Side chains at a nanobody interface with an Asgard phosphoesterase

The target is a phosphoesterase from the Asgard group of archaea, or possibly one domain of it. Its binding site combines helices rich in lysine and glutamate with neighbouring loops and a few strand residues.

Target sequence: MKIGVISDTHDNLSAVKEAVKIFNEHEVSKILHAGDIISPFVIKEFKASLSPVTFVYGNNDGEILHLKKIIGENGFELAGRFYQDVLAGKRVAMIHGDTPIIQALIKSRMYDIIVSGHTHKRVEEKDGGVLHVNPGEACGYLTGERSICIVDLEKLSVKPIVF

Starting nanobody sequence: QVQLVESGGGLVQAGDSLRLSCAASGLPFKSYALGWFRQAPGREREFVASIGSDRRTDYGTDSVKGRFAISRDNAKNTMYLQMNSLKPEDTAVYYCAARDLRSYRSGLRYWGQGTQVTVSS

Modelled complex:
């Protein structure tokens, strides 16, 4: 099972459109968006996706009730500030990471993979068998580099994609 | 039961056009995202195009984007792929796919049986 991981889109609609193309090309089973969306226009760009999308809030996401409504109307999921699930037998957690909880989640050993955003920096790190992934920023505004990643959940391997 | 049936494939010459159709039944078509994929012999399946319920489109490569056009007719529960300026490298089995985007936790993607497109040089 491959999942698409994206974060920090910050209303860069052309970057979102290209990311959706990449995720369709890789036939990902699910897309995880780690927050800082920001406007409902980003949600509408995901409508060409052939995969379901689950979002969490980031620190720059305003109008949360409006975002929740638009996400739901477009057939996607908003999990609030924290998402957890079991996907392909792997315990998955996602949080934006604007609070200092990532290390606590890692040390808990409750999860096989933790997805975050917020820092705009790509991360692929393992600690005691727990994989921590940050796809970097999709928007490219802070670093000049637009990135997403594909995660093979069975292998816990990460393919970063700069686009 | 959900069924997707492709039609409109065949043998053509380079530079010709074809229009593929994907007829859907057993699903609320209007609310689904739809797409085309293709697979050439000995190659992995590749993304060609998709169209959302609001008719937003996506295309796999720049070469395809300039030559192919995806569309949908919700009244007929049918998706189309207009393929223009066909090249031998477009030779493949073409598959339609469908997914319900109105499900918060949808895990199901439906596939057709495929239609052969062969482009001779």
């Amino acid at each position: 099972m491959k999942i698409g991981v994206i974060s920090d889109t910050h209303d860069n609609l052309s970057a979102v459109k290209e990311a959706v193309k990449i995720f369709n090309e890789h036939e990902v089973s699910k897309i995880l968006h780690a927050g800082d969306i920001i406007s409902p226009f980003v949600i509408k760009e995901f409508k060409a996706s052939l995969s379901p999308v689950t979002f969490v809030y980031g620190n720059n996401d305003g109008e949360i009730l409006h975002l929740k409504k638009i996400i739901g109307e477009n057939g996607f999921e908003l999990a609030g500030r924290f998402y957890q699930d079991v996907l392909a037998g792997k315990r998955v957690a996602m949080i934006h990471g604007d609070t200092p909880i990532i290390q606590a989640l890692i040390k808990s050993r409750m999860y096989d993979i933790i997805v975050s955003g917020h820092t705009h920096k790509r991360v692929e790190e393992k600690d005691g068998g727990v994989l921590h992934v940050n796809p970097g920023e999709a928007c490219g505004y802070l670093t000049g580099e637009r990135s997403i990643c594909i995660v093979d959940l069975e292998k816990l391997s990460v393919k970063p994609i700069v686009f | 039961q959900v069924q997707l049936v492709e039609s409109g494939g065949g043998l053509v010459q380079a530079g010709d056009s074809l229009r593929l159709s994907c007829a859907a039944s057993g699903l609320p078509f209007k609310s689904y995202a739809l797409g085309w994929f293709r697979q050439a012999p000995g190659r992995e399946r590749e993304f060609v195009a998709s169209i959302g319920s609001d008719r937003r489109t996506d295309y796999g490569t720049d070469s395809v984007k300039g030559r192919f056009a995806i569309s949908r007719d919700n009244a007929k529960n049918t998706m189309y792929l207009q393929m223009n300026s066909l090249k031998p490298e477009d030779t493949a089995v073409y598959y339609c796919a469908a997914r319900d985007l109105r499900s918060y936790r949808s895990g199901l993607r439906y596939w057709g049986q495929g239609t052969q497109v062969t482009v001779s040089s």

All structures and binding effects described here come from computation, and none has been measured. Numbering is sequential along each chain and follows no antibody scheme. Substitutions are always in the nanobody, whose binding loops are CDR1, CDR2 and CDR3. Each variant is compared with the parent sequence, meaning the best design so far.

What happens on changing leucine 34 to methionine, glycine 52 to glutamate and serine 53 to threonine? Leu34 in CDR1 grazes the target's Leu50. In CDR2, Gly52 brushes the target's Lys47 and Ala48, and Ser53 hydrogen bonds to that lysine.

Predicted affinity falls sharply, and no reliable binding arrangement emerges. Glutamate may not fit where glycine sits, but the substitutions cannot be judged separately.

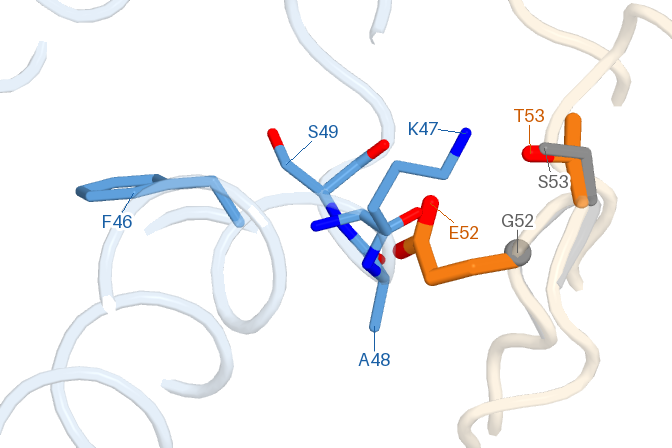
Glycine 52 to glutamate and serine 53 to threonine, overlaid on the parent's pose, with old side chains gray, new ones orange and target residues Phe46 to Ser49 blue. Throughout, dashed lines are the polar contacts of just the one model drawn; the text counts only contacts that most of the models share.

Ser103 in CDR3 only skims the target's Gly75. Does changing serine 103 to glycine matter?

This variant is predicted to bind far more weakly, with its position on the target uncertain. So faint a contact does not explain the loss, although glycine may make the loop too flexible.

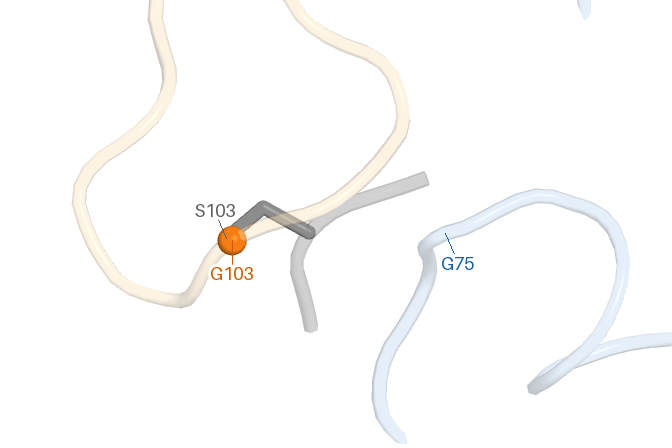
Serine 103 to glycine, beside target Gly75.

What follows from changing arginine 99 to glutamine, arginine 102 to leucine and arginine 109 to threonine in CDR3? Arg99 hydrogen bonds to the target's Leu50 backbone and lies against Leu50, Ser51 and Pro52. Arg102 grazes target Gly75, while Arg109 hydrogen bonds to target Ser51 and the backbone of Val28 and Leu50.

The combination is predicted to destabilize the complex greatly, leaving no dependable pose. The shorter replacements at 99 and 109 probably cannot reach the arginines' hydrogen bond partners.

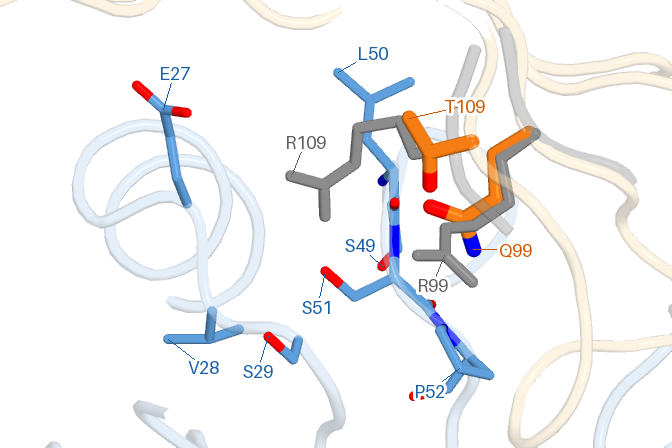
Arginine 99 to glutamine and arginine 109 to threonine, overlaid on the parent's pose near target Val28, Leu50, Ser51 and Pro52.

Leu101 in CDR3 rests against the target's Phe76, and its backbone hydrogen bonds to that of target Gly75. How does leucine 101 to histidine fare?

It comes out behind in the prediction, and its contacts cannot be assigned with confidence. A rigid, polar ring may suit this spot less well than leucine.

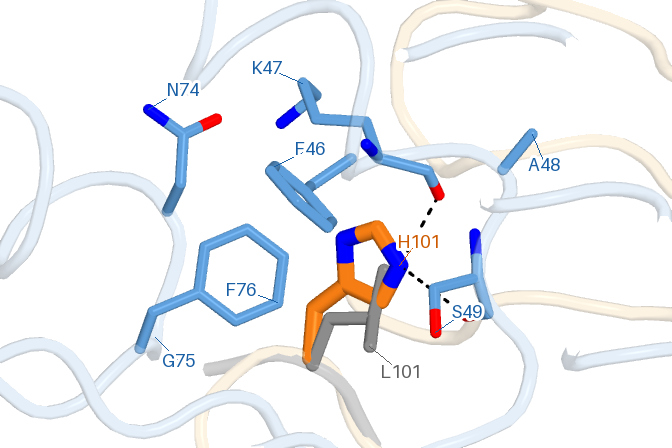
Leucine 101 to histidine, near target Asn74, Gly75 and Phe76.

What about aspartate 54 to leucine, at a CDR2 position that leans on the target's Lys47?

The substitution is predicted to be very damaging, and the binding geometry becomes uncertain. Aspartate plausibly complements the lysine's positive charge, which leucine cannot do.

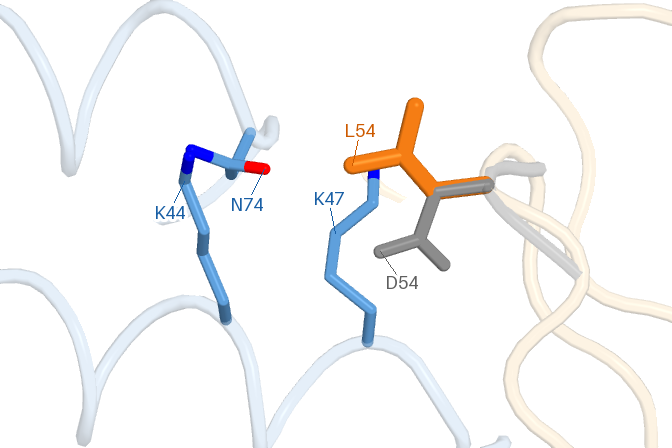
Aspartate 54 to leucine, overlaid on the parent's pose near target Lys44, Lys47 and Asn74.

How do arginine 56 to leucine, aspartate 58 to tyrosine and serine 106 to tryptophan act together? In CDR2, Arg56 lies against the target's Lys44 and Glu45, hydrogen bonding to the former's backbone and forming a salt bridge with the latter. Asp58 hydrogen bonds to target Asn24 and the Lys21 backbone. Ser106 in CDR3 brushes target Pro52.

Predicted affinity falls steeply, with no clear placement of the nanobody. Losing the salt bridge and adding bulky rings could both contribute.

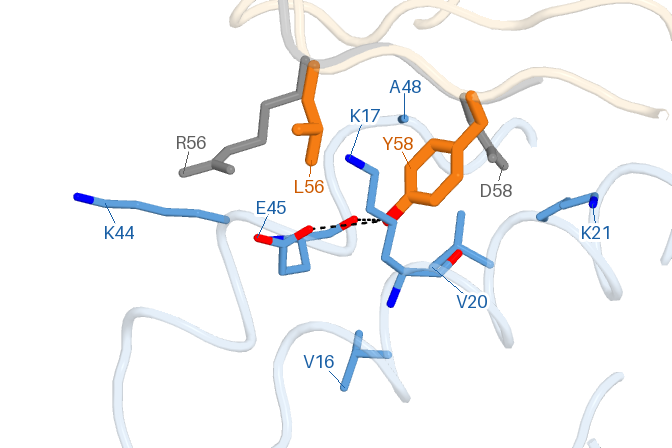
Aspartate 58 to tyrosine and arginine 56 to leucine, near target Lys17, Lys21, Lys44 and Glu45.

Gly107 in CDR3 makes no consistent contact with the target. What does glycine 107 to leucine do?

The variant is predicted to bind more tightly and becomes the parent sequence. Leu107 settles against the target's Met1 and Lys30, probably covering nonpolar surface, since lysine has a hydrocarbon stem beneath its charge. Nanobody Tyr104 trades contact with target Phe76 for a backbone hydrogen bond to Lys30, and Arg109 gains a salt bridge to target Glu27.

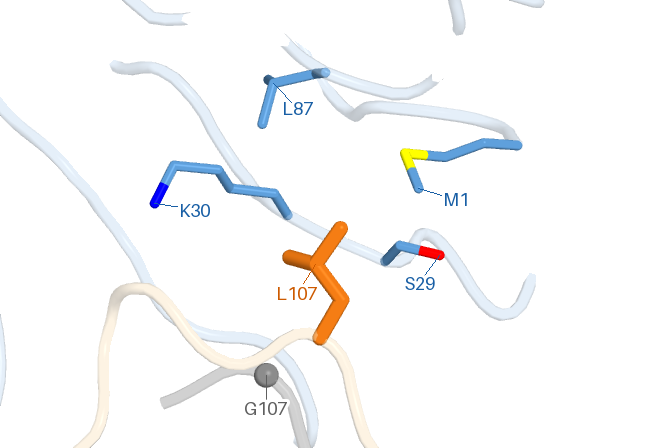
Glycine 107 to leucine, with target Met1, Ser29, Lys30 and Leu87.

Leu101 still rests on the target's Phe76. What is the effect of leucine 101 to lysine?

This variant comes out far behind in the prediction and lacks a trustworthy pose. A long, charged side chain may be costly beside phenylalanine, especially with the target's Lys47 nearby.

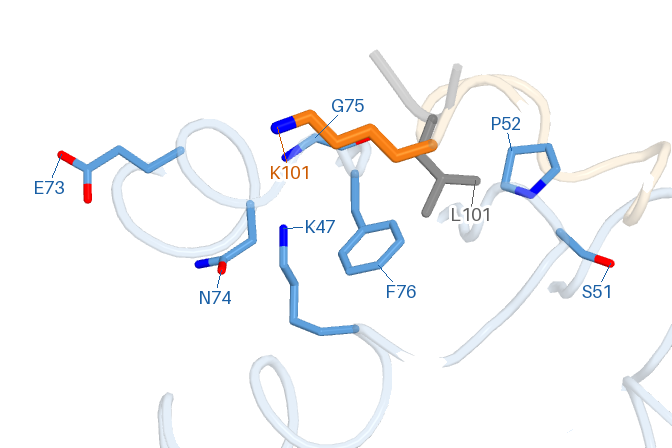
Leucine 101 to lysine, overlaid on the parent's pose near target Lys47, Asn74 and Phe76.

What results from alanine 33 to valine, aspartate 58 to leucine and arginine 102 to leucine? Ala33 in CDR1 skims the target's Ser49 and Leu50. Asp58 lies against target Lys21 and hydrogen bonds to its backbone, while Arg102 grazes target Gly72, Glu73 and Gly75.

Predicted affinity rises greatly, and all three substitutions enter the parent sequence. Val33 meets the target's Ala48 and Leu50, Leu58 nestles among target Lys17, Val20, Lys21 and Ala48, and Leu102 has no persistent contact. Among other shifts, the backbone of nanobody Gly60 gains a hydrogen bond to target Lys21, while Tyr104 loses its bond to target Lys30. Better nonpolar packing is a likely reason, though no single substitution can take the credit.

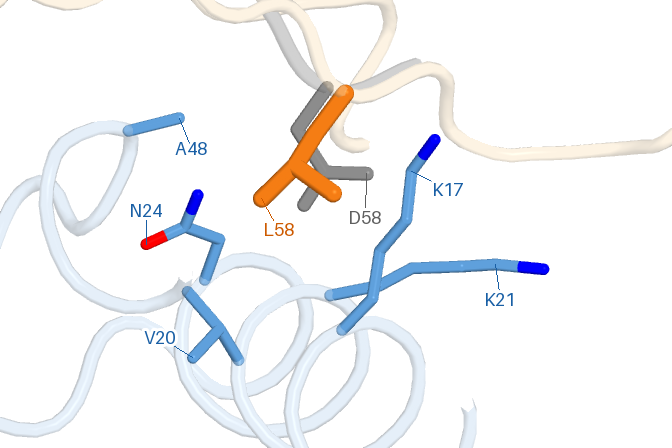
Aspartate 58 to leucine, among target Lys17, Val20, Lys21, Asn24 and Ala48.

Ser53 now touches the target's Lys47 only lightly. How does serine 53 to isoleucine compare?

It is predicted to be tolerated, with little change, and is not kept. Ile53 finds no regular partner, so its extra nonpolar surface probably goes unused.

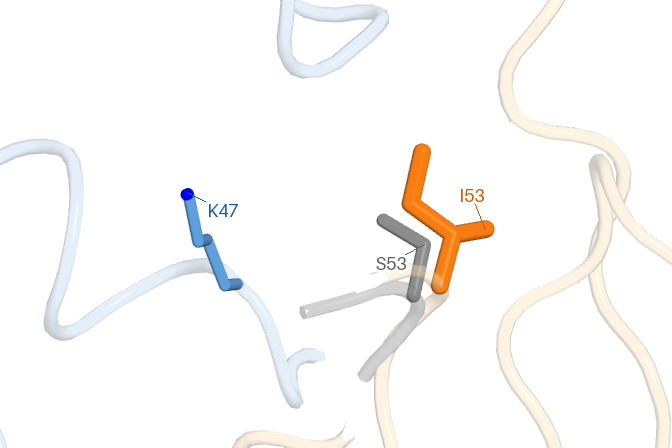
Serine 53 to isoleucine, beside target Lys47.

What happens with glycine 52 to isoleucine, where the glycine brushes the target's Lys47 and Ala48?

The nanobody is predicted to bind much more weakly and cannot be placed reliably. Together with the earlier glutamate variant, this suggests that position 52 has little room for a side chain.

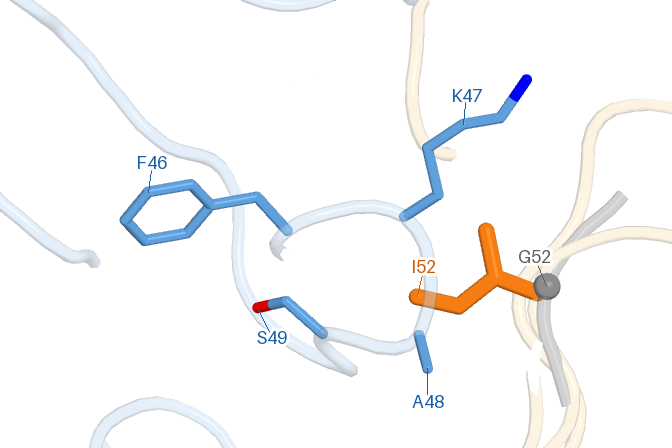
Glycine 52 to isoleucine, overlaid on the parent's pose near target Phe46 to Ser49.

Leu101 now sits against the target's Asn74 and Phe76. What comes of leucine 101 to glycine?

The substitution is predicted to stabilize the complex and joins the parent sequence. Gly101 merely grazes target Asn74 and Gly75, so contacts do not explain the gain. Removing the side chain may let CDR3 settle with less strain, which would also fit the histidine and lysine results.

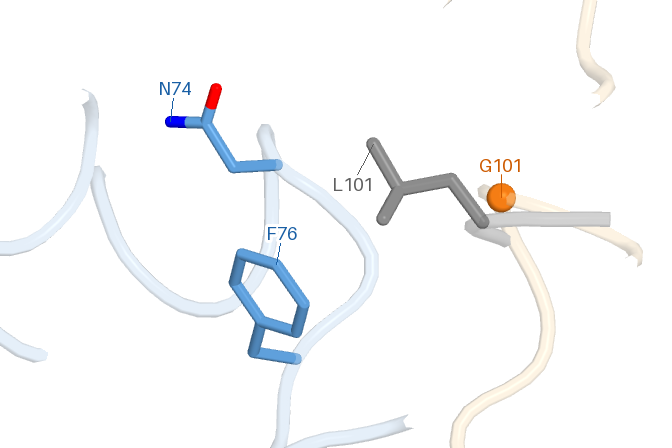
Leucine 101 to glycine, beside target Asn74 and Phe76.

Leu58 lies among the target's Lys17, Val20, Lys21 and Ala48. How does this patch respond to leucine 58 to phenylalanine?

Predicted affinity falls a long way. Phe58 keeps the other partners but loses target Lys21, as does the nanobody's framework residue Phe47. A broad, flat ring appears to fit less well than branched leucine, in keeping with the earlier variant carrying tyrosine here.

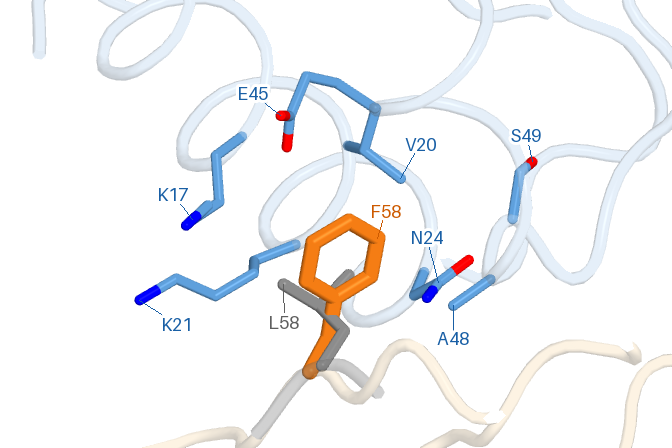
Leucine 58 to phenylalanine, near target Lys17, Val20, Lys21 and Ala48.

Arg109 lies against the target's Leu50 and hydrogen bonds to target Ser51 and the backbone of Val28 and Leu50. What does arginine 109 to phenylalanine do?

It is predicted to be severely damaging, and no convincing pose remains. Phenylalanine's side chain cannot donate hydrogen bonds, which suggests that arginine's bonds anchor this part of CDR3.

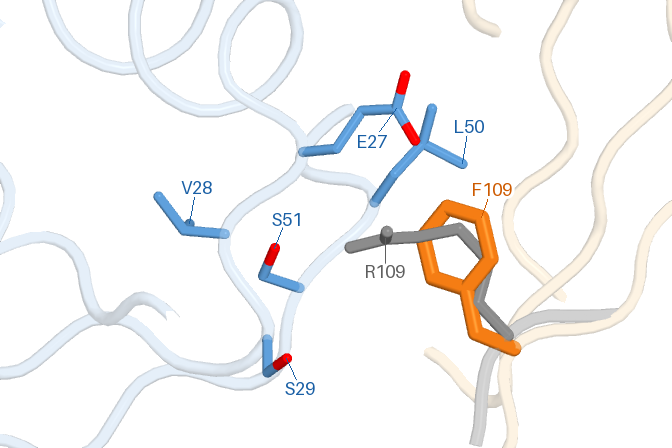
Arginine 109 to phenylalanine, overlaid on the parent's pose near target Val28, Leu50 and Ser51.

Does tyrosine 59 to methionine make a difference, at a CDR2 position that skims the target's Lys21?

Predicted affinity is essentially unchanged, and the parent sequence keeps tyrosine. Met59 makes the same glancing contact, so this side chain probably contributes little to the interface.

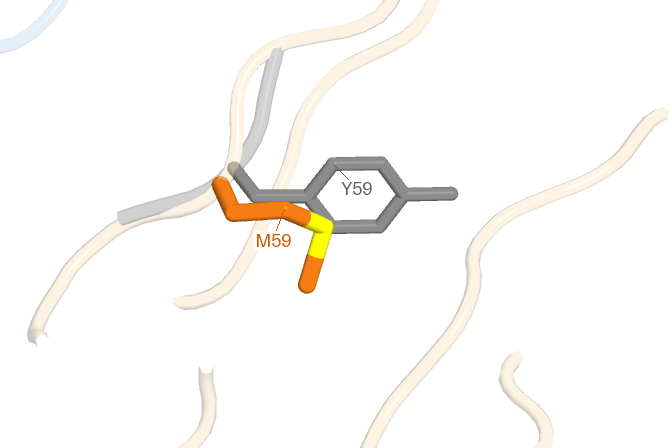
Tyrosine 59 to methionine, with no target residue close enough to be drawn.

Leu102 now brushes the target's Gly75. How does leucine 102 to valine fare?

It comes out about level in the prediction, so leucine stays. Val102 touches the same glycine just as lightly, suggesting a position at the margin of the interface.

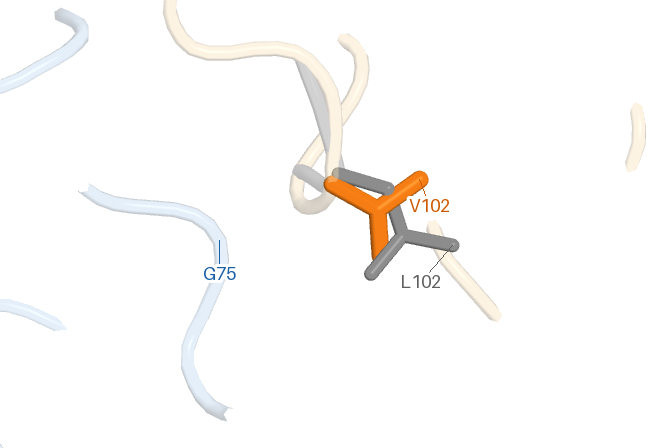
Leucine 102 to valine, beside target Gly75.

What is the combined effect of tyrosine 59 to phenylalanine, glycine 101 to tyrosine and serine 103 to arginine? The old residues make only faint contacts: Tyr59 with target Lys21, Gly101 with target Asn74 and Gly75, and Ser103 with target Pro52 and Gly75.

The variant is predicted to bind more weakly and is set aside. Phe59 still skims its partner, Arg103 has no lasting contact, and Tyr101 presses against target Asn74 and Gly75. Nanobody Arg99 gains a hydrogen bond to the target's Leu50 backbone and Arg105 a salt bridge to target Glu77, while Arg109 loses its packing against target Leu50. These contacts do not account for the decline, though renewed bulk at 101 might.

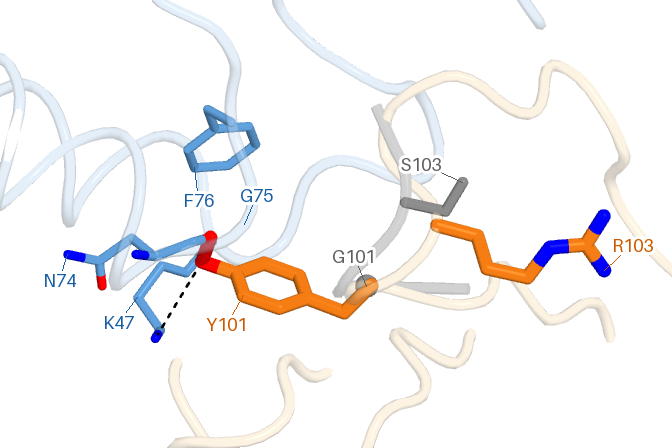
Glycine 101 to tyrosine and serine 103 to arginine, near target Lys47, Asn74, Gly75 and Phe76.

The best design carries alanine 33 to valine, aspartate 58 to leucine, leucine 101 to glycine, arginine 102 to leucine and glycine 107 to leucine. It is predicted to bind far more tightly than the starting nanobody, with a confidently modelled interface.

Final sequence: QVQLVESGGGLVQAGDSLRLSCAASGLPFKSYVLGWFRQAPGREREFVASIGSDRRTLYGTDSVKGRFAISRDNAKNTMYLQMNSLKPEDTAVYYCAARDGLSYRSLLRYWGQGTQVTVSS

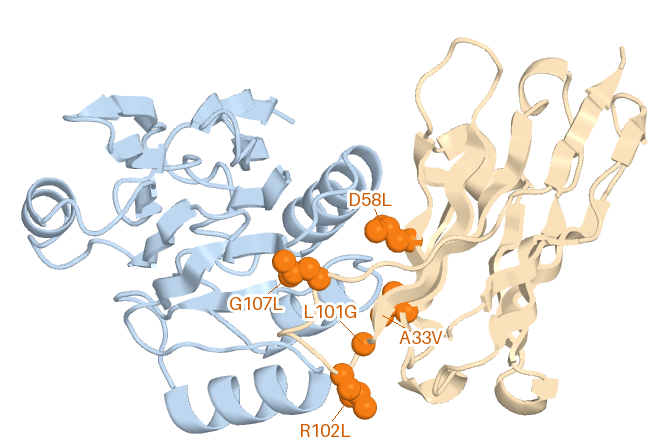
The whole final complex, with the target pale blue, the nanobody pale orange and side chains that differ from the start as orange spheres.

Against this target, the predictions favor moderately sized aliphatic side chains on nonpolar patches and lysine stems: leucine at 58 beside target Val20 and Lys21, leucine at 107 against target Met1 and Lys30, and, less certainly, valine at 33 on target Ala48. The framework's Phe37 and Phe47 cover target Leu50, although no variant tests them.

They also favor keeping polar anchors, most clearly Arg109 for the target's loop backbone and Asp54 beside target Lys47. The nanobody's Arg56 and Arg99 look useful too, but are changed only in combinations. Glycine is preferred at nanobody positions 52 and 101 and serine at 103, while 53, 59 and 102 allow some variation. The predictions argue against bulk at 52 or 101, an aromatic ring at 58, glycine at 103, and nonpolar replacements for the charged residues at 54 and 109.